Scientist: The target is a PepSY domain-containing protein from Paenibacillus, with this sequence: MNHNQNEATANGSSDEVITKAKTTAVQYFKEKYNLDVEITKEEMMPSIVADKVNLEGYVVDHPEQTFKISVDFNTGETSNFVMNPELRKAIKGE

The starting minibinder is: SLSLETLAKIIYKIREDITALENEAADAEEKGDDETAKILKSRIDGLEDALKIAMAYFYAKKAQ

Co-folded model of the target and the binder:
Amino acid sequence: MNHNQNEATANGSSDEVITKAKTTAVQYFKEKYNLDVEITKEEMMPSIVADKVNLEGYVVDHPEQTFKISVDFNTGETSNFVMNPELRKAIKGE
Amino acid sequence: SLSLETLAKIIYKIREDITALENEAADAEEKGDDETAKILKSRIDGLEDALKIAMAYFYAKKAQ
């Protein structure tokens, strides 16, 4: 049983959906490219027209290999992919 | 006045356009076309500024 009851933790829907989106993005890169990544920036899109979080990050041990990805936190759909040249080269076999 | 929904749609569109330009710039860099990449990055900077402005208006209006 967790002891989180003793913490003044804000479990707002925003933190929950950002965590869910980060998990989805990490899984995407692991499953599709066998890459371990770290998310460094999150930007919530205005939710009245979409359920998206924009994420930025890098490949673990290769911080020059950067990416951007959007995640729909309700469906898990990924979109708006950007990979910088260093990451593109790594994926193509360098 | 401009509705929150319309502001959100504008913000969404600007983000999509930035993504498209970022990918075009990366494509140009891969081909060694540094002049095209430089032009595209300058356009991206302008759209990033516009996005910041649109986001500021969205949240200011939402707070009213």
């Amino acid at each position: 049983m967790n002891h989180n009851q003793n913490e003044a933790t804000a479990n707002g829907s925003s933190d929950e959906v950002i965590t869910k989106a980060k998990t989805t993005a990490v899984q995407y890169f692991k499953e599709k490219y066998n890459l371990d990544v770290e998310i460094t920036k999150e930007e919530m899109m205005p939710s009245i027209v979409a359920d998206k979080v924009n994420l930025e990050g890098y490949v673990v041990d290769h911080p020059e290999q950067t990416f951007k990805i959007s995640v729909d936190f309700n469906t898990g759909e990924t979109s708006n992919f950007v990979m910088n040249p260093e990451l593109r080269k790594a994926i193509k076999g360098e | 006045s401009l509705s929150l929904e319309t502001l959100a749609k504008i913000i969404y569109k600007i983000r999509e356009d930035i993504t498209a330009l970022e990918n075009e710039a990366a494509d140009a860099e891969e081909k060694g076309d540094d002049e095209t990449a430089k032009i595209l990055k300058s356009r991206i900077d302008g759209l990033e500024d516009a996005l910041k402005i649109a986001m500021a208006y969205f949240y200011a209006k939402k707070a009213q």

All structures and binding outcomes here are computational estimates, and none has been measured.

What does R15Q/E30Q do? The binder's R15 forms a salt bridge with target E43, touches M45 and lies near the like-charged K68, while its E30 pairs with target R88 and K92.

Colleague: The modelled interaction gets weaker. Q15 hydrogen-bonds to target N54 and Q30 still touches R88, but their salt bridges are gone. Losing those charge pairs is a plausible cause, though the two substitutions cannot be judged separately.

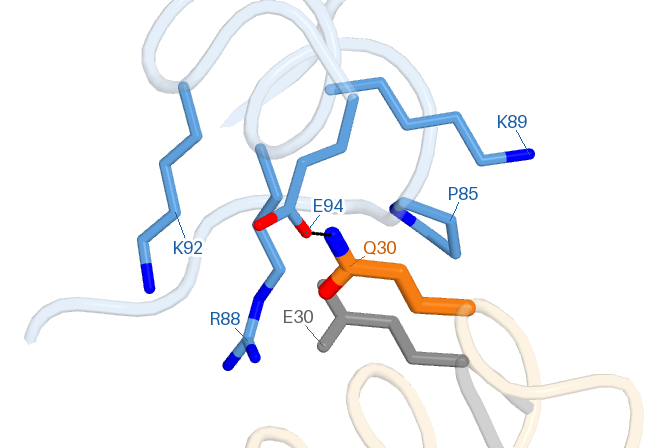
E30Q is shown near target P85, R88 and K92, with the old side chain gray, the new one orange and target residues blue. Dashes in these pictures mark polar contacts in a single prediction; the text goes by what most predictions agree on, which may be fewer bonds.

Scientist: Back on the starting design, what about L4K/E5D? Early in the first helix, both residues graze target I48, and E5 also grazes V49.

Colleague: This variant underperforms badly in silico. Its placement on the target is too uncertain for contacts to explain why.

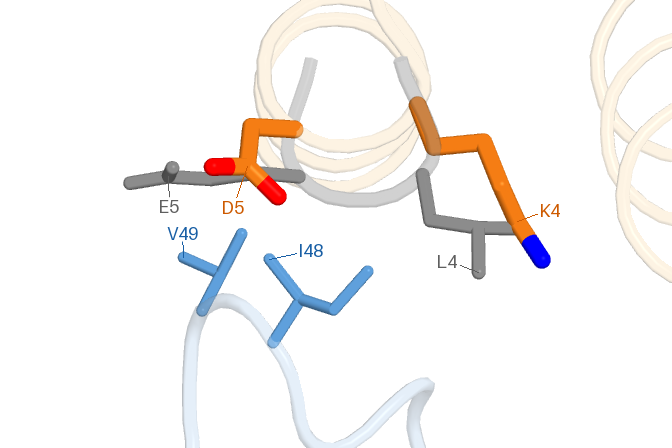
L4K/E5D is shown beside target I48 and V49.

Scientist: And A8L/I11L? The binder's A8 rests against target P46, I48 and V49, and its I11 against P46.

Colleague: The pair is predicted to destabilize the complex greatly, again with no reliable binding arrangement. Leucine may be too large where alanine meets this hydrophobic loop, but I11L could also contribute.

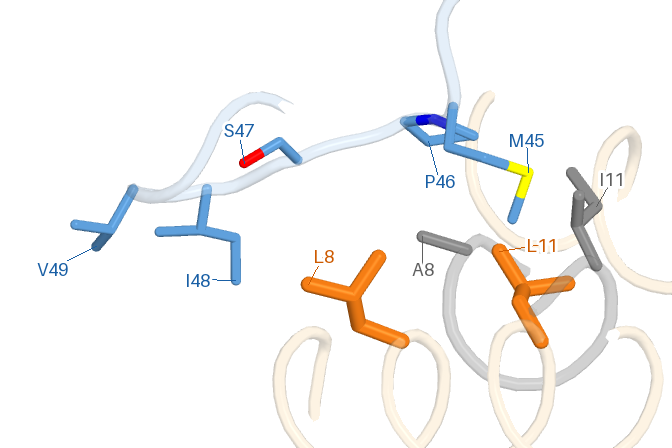
A8L/I11L appears with target residues M45 through V49.

Scientist: Farther along the first helix, A26 touches target R88. What happens with A26Y?

Colleague: The modelled interaction gets stronger, making this the best design so far. Y26 lies against target V82, M83, N84 and P85, and binder E30 gains contact with P85. The broad ring probably helps by covering loop surface that a methyl group cannot reach.

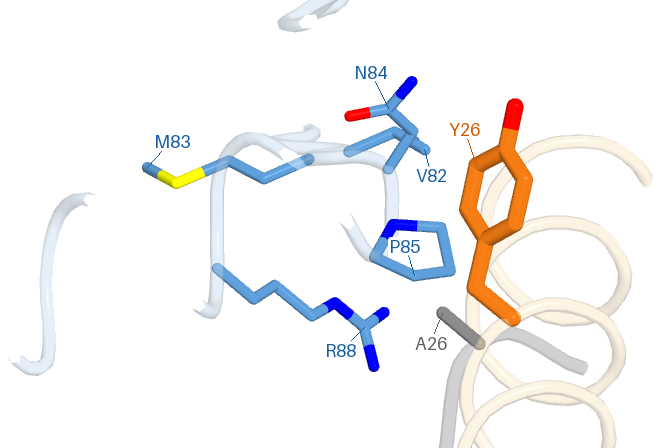
A26Y is shown with target V82 through P85 and R88.

Scientist: With Y26 carried forward, how does K9M/T19L fare? K9 contacts target V49, and T19 contacts target N80.

Colleague: It is far inferior by the score. L19 reaches target K68, N80 and V82, but M9 only skims V49. Despite some gains elsewhere, binder A8, I11 and E22 lose packing against target V49, P46 and K68, respectively. The helix may sit less well, though neither substitution can be singled out.

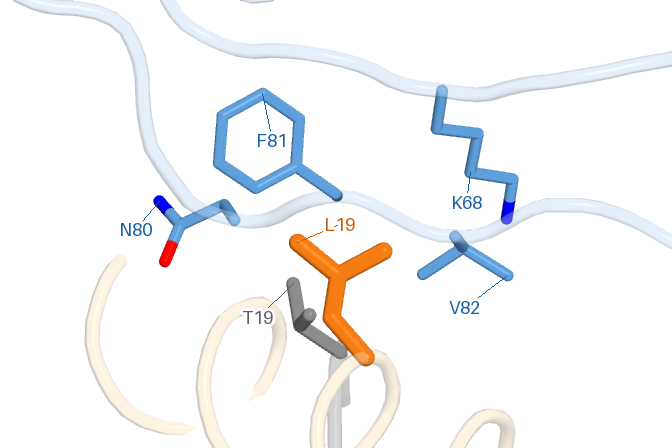
T19L is shown among target K68, N80, F81 and V82.

Scientist: What about Y57E/F58L in the second helix? Y57 has no consistent target contact, while F58 leans on target P46 and I48.

Colleague: This variant outperforms the best design so far in silico, so both substitutions stay. L58 keeps the same partners, and E57 still has no regular one. Binder I11 shifts from target P46 to V49, binder Y59 gains P46, and binder Y12 loses M45. The helices may settle differently around the loop, but which substitution helps is unresolved.

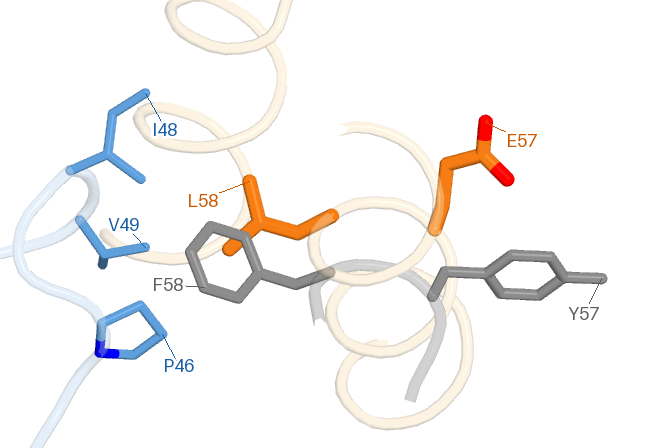
Y57E/F58L appears with target P46, I48 and V49.

Scientist: The binder's Y26 still spans target V82 through P85. What does Y26M do?

Colleague: The predicted interaction is about the same, and Y26 stays. M26 touches only target N84 and P85, so the ring's full coverage appears dispensable when this flexible side chain replaces it.

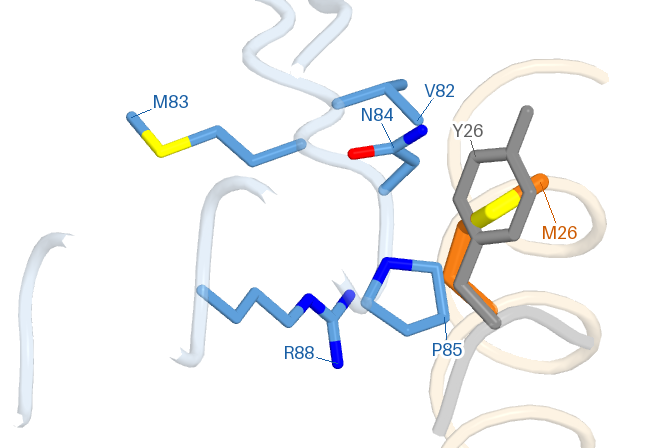
Y26M is shown beside target V82 through P85 and R88.

Scientist: And E30D? The binder's E30 touches target P85 and forms salt bridges with R88 and K92.

Colleague: The two are about level by the score, so E30 remains. The shorter aspartate keeps only the bridge to target R88, suggesting that the K92 and P85 contacts add little.

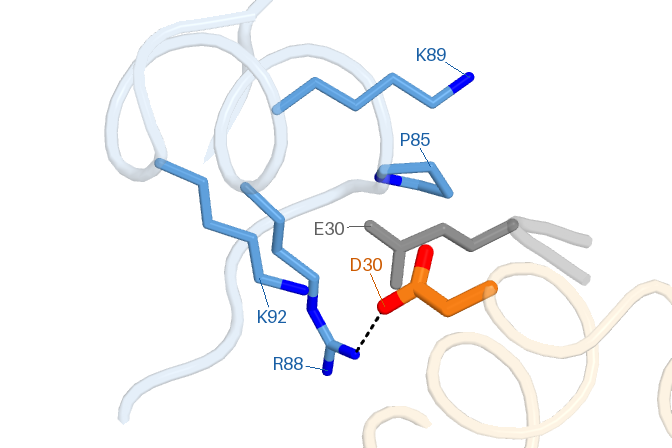
E30D is shown with target P85, R88, K89 and K92.

Scientist: How about R15Y, replacing the binder arginine that pairs with target E43?

Colleague: It is predicted to stabilize the complex and joins the best design so far. Y15 hydrogen-bonds to target E43 and lies against both E43 and M45. Tyrosine probably suits this mixed surface, offering a hydroxyl to the carboxylate and a ring to the methionine.

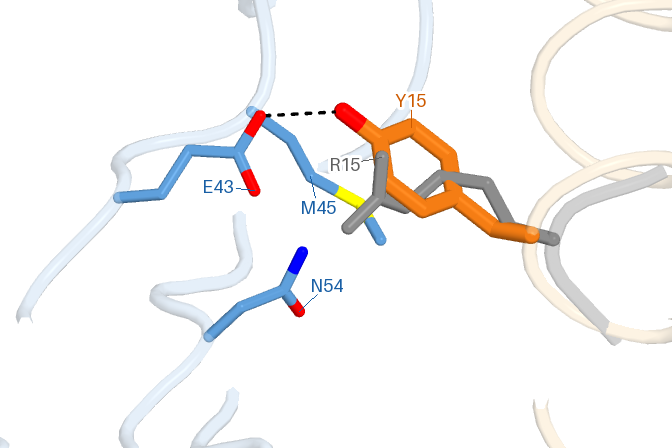
R15Y appears beside target E43, M45 and N54.

Scientist: With Y15 in place, what does Y26L do to the binder's contact with target V82 through P85?

Colleague: The modelled interaction gets much weaker. L26 retains only target N84 and P85, but so does methionine without a penalty, so the contacts do not explain the difference. Leucine's branched shape may fit this surface poorly.

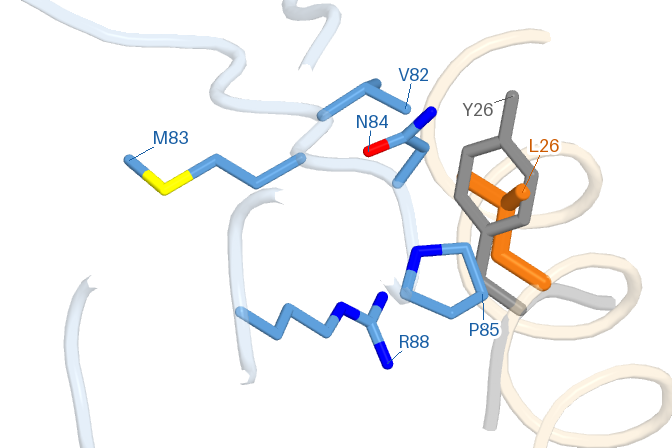
Y26L is shown against target V82 through P85 and R88.

Scientist: The binder's Y12 touches target V49 and A50 and hydrogen-bonds to K52. What about Y12M?

Colleague: It underperforms in silico. M12 contacts target M45 and V49 but gives up A50 and the bond to K52. Hydrophobic contact alone seems an incomplete replacement for a ring with a polar tip.

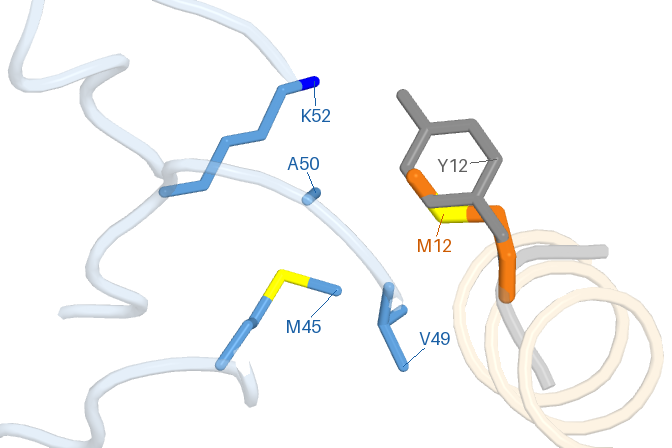
Y12M is shown with target M45, V49, A50 and K52.

Scientist: And Y12I/E22M? That changes the same tyrosine along with E22, which lies against target K68 and V82 and forms a salt bridge with K68.

Colleague: That variant is far inferior by the score. I12 keeps only target V49, M22 keeps both neighbors without the salt bridge, and binder Y15 loses its packing against E43. Given Y12M, removing the tyrosine probably contributes, but the share due to E22M is unknown.

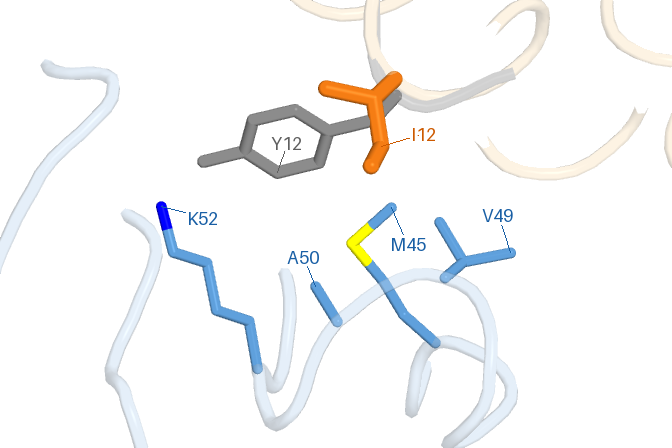
Y12I appears near target M45, V49, A50 and K52.

Scientist: What happens with Y15W/Y26A? Y15 engages target E43 and M45, and Y26 covers target V82 through P85.

Colleague: Together they are predicted to destabilize the complex. W15 touches target M45, K52, N54, S70 and N80 but loses the E43 hydrogen bond, while A26 touches P85 and R88. Undoing the favorable A26Y substitution is a likely cost, which tryptophan's wider reach apparently does not repay.

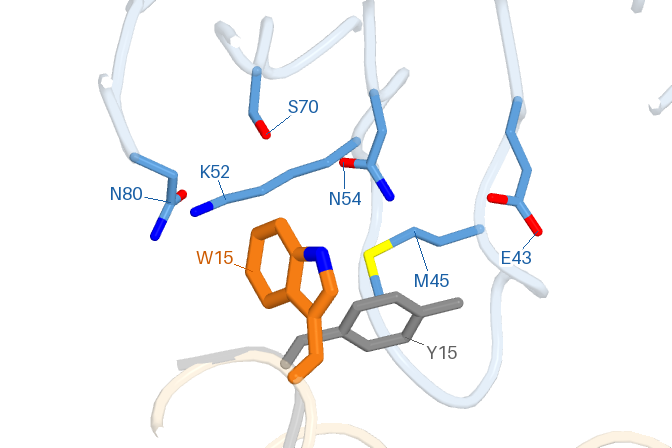
Y15W is shown among target E43, M45, K52, N54, S70 and N80.

Scientist: The binder's E30 now touches target P85 and pairs with R88. How does E30N compare?

Colleague: The modelled interaction gets weaker. N30 keeps target P85 but loses the salt bridge. Since the similarly sized aspartate is tolerated, negative charge facing R88 seems to matter more than length.

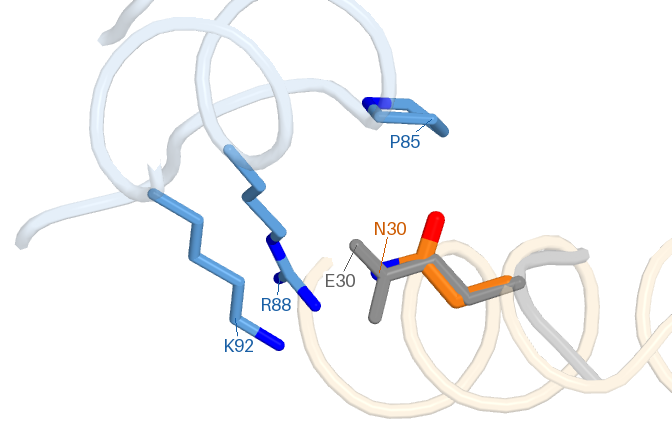
E30N is shown beside target P85, R88 and K92.

Scientist: What about E22Y, where the binder's glutamate pairs with target K68 and touches V82?

Colleague: There is little change in silico, and E22 stays. Y22 rests against both target residues without a salt bridge. Either that charge pair contributes little, or the ring's packing compensates for it.

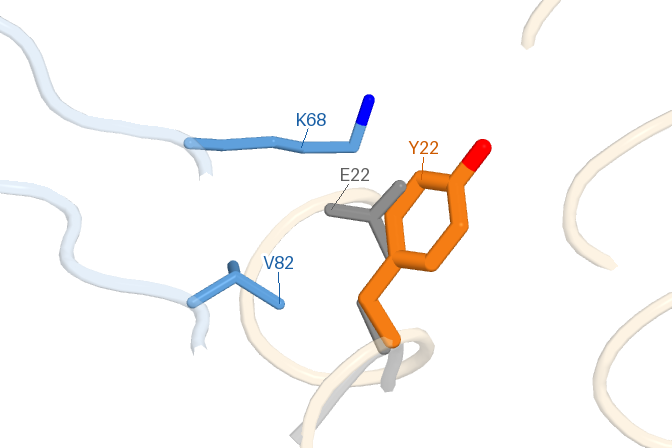
E22Y appears with target K68 and V82.

Scientist: And Y15W/T19I? Y15 hydrogen-bonds to target E43 and touches M45, while T19 meets target N80.

Colleague: The variant roughly ties by the score and is not kept. W15 contacts target M45, N54 and N80, and I19 contacts N80 and V82. Added packing may offset the lost hydrogen bond, although the individual effects are unknown.

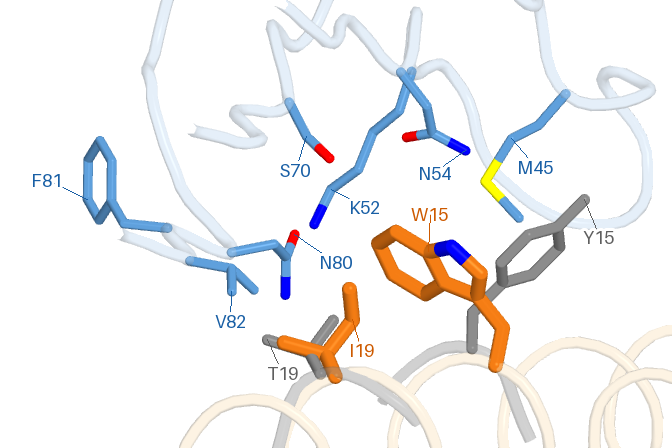
Y15W/T19I is shown with target residues including M45, N54, N80 and V82.

Scientist: The binder's E5 only brushes target I48. What does E5F do?

Colleague: Predicted binding is essentially unchanged, so E5 remains. F5 finds no lasting contact with the target, which probably leaves its ring nothing to contribute.

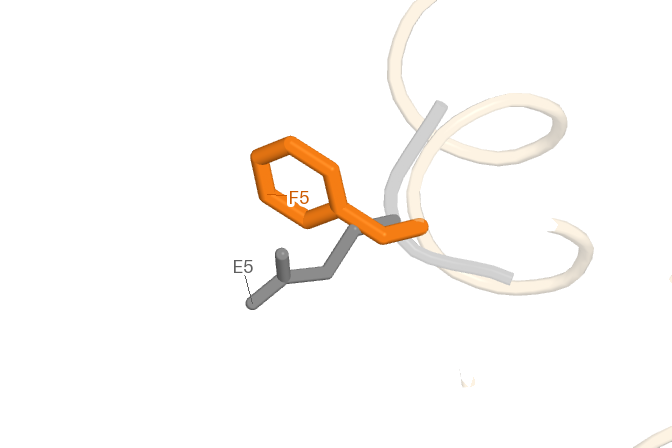
E5F is shown with no target residue near enough to draw.

Scientist: In the second helix, M55 sits against target P46. How about M55L?

Colleague: The modelled interaction holds about steady, and M55 stays. L55 also meets target P46, suggesting that either hydrophobic side chain can cover the proline.

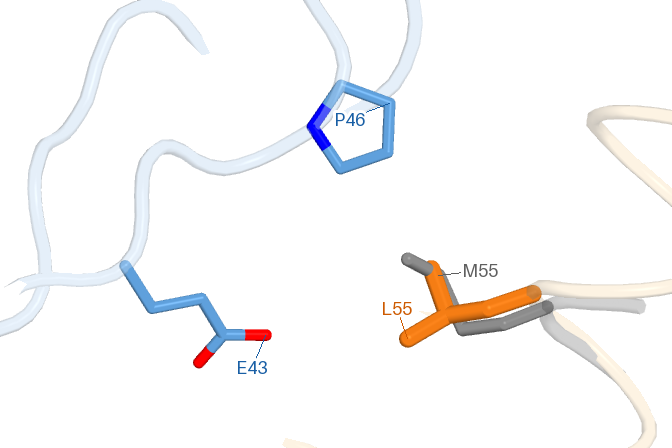
M55L appears beside target E43 and P46.

Scientist: What about A8L alone? The binder's A8 now lies against target I48 and V49.

Colleague: It is predicted to destabilize the complex severely. L8 touches the same two residues, but binder Y15 loses its packing against target E43. The extra bulk may push the helix out of position, which would also fit the A8L/I11L outcome.

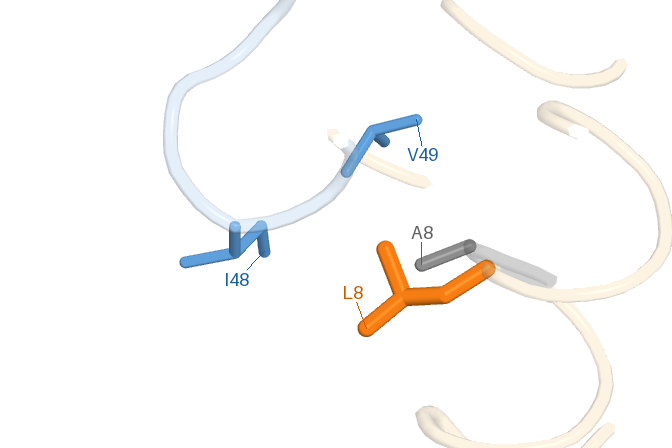
A8L is shown against target I48 and V49.

Scientist: Which design is best overall?

Colleague: The one carrying R15Y/A26Y/Y57E/F58L, which far outperforms the start in silico and has a confidently predicted interface: SLSLETLAKIIYKIYEDITALENEAYDAEEKGDDETAKILKSRIDGLEDALKIAMAELYAKKAQ

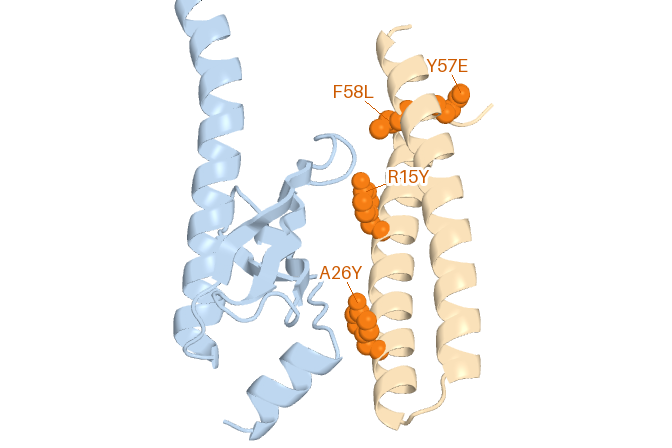
The final complex is shown with the target pale blue, the binder pale orange and the R15Y/A26Y/Y57E/F58L side chains as orange spheres.

Scientist: What does this target want from a binder?

Colleague: The predictions favor a first helix that spans two target loops. At the P46 to V49 loop, they favor a small alanine at binder position 8, surrounded by hydrophobic residues at 4, 11, 55 and 58. Methionine or leucine serves at 55, while L58 is supported only together with E57. Mid-helix, they favor tyrosines at 12 and 15, combining packing with hydrogen bonds to target K52 and E43.

At the V82 to P85 stretch, they favor tyrosine or methionine at binder position 26 and an acidic residue at 30 facing target R88. Binder N23 and D27 also engage R88, though no variant tests them, and position 22 accepts glutamate or tyrosine.

The predictions argue against leucine at 8 or 26, replacing Y12, and neutralizing position 30. L4K/E5D and K9M/T19L are also strongly disfavored, but only as pairs.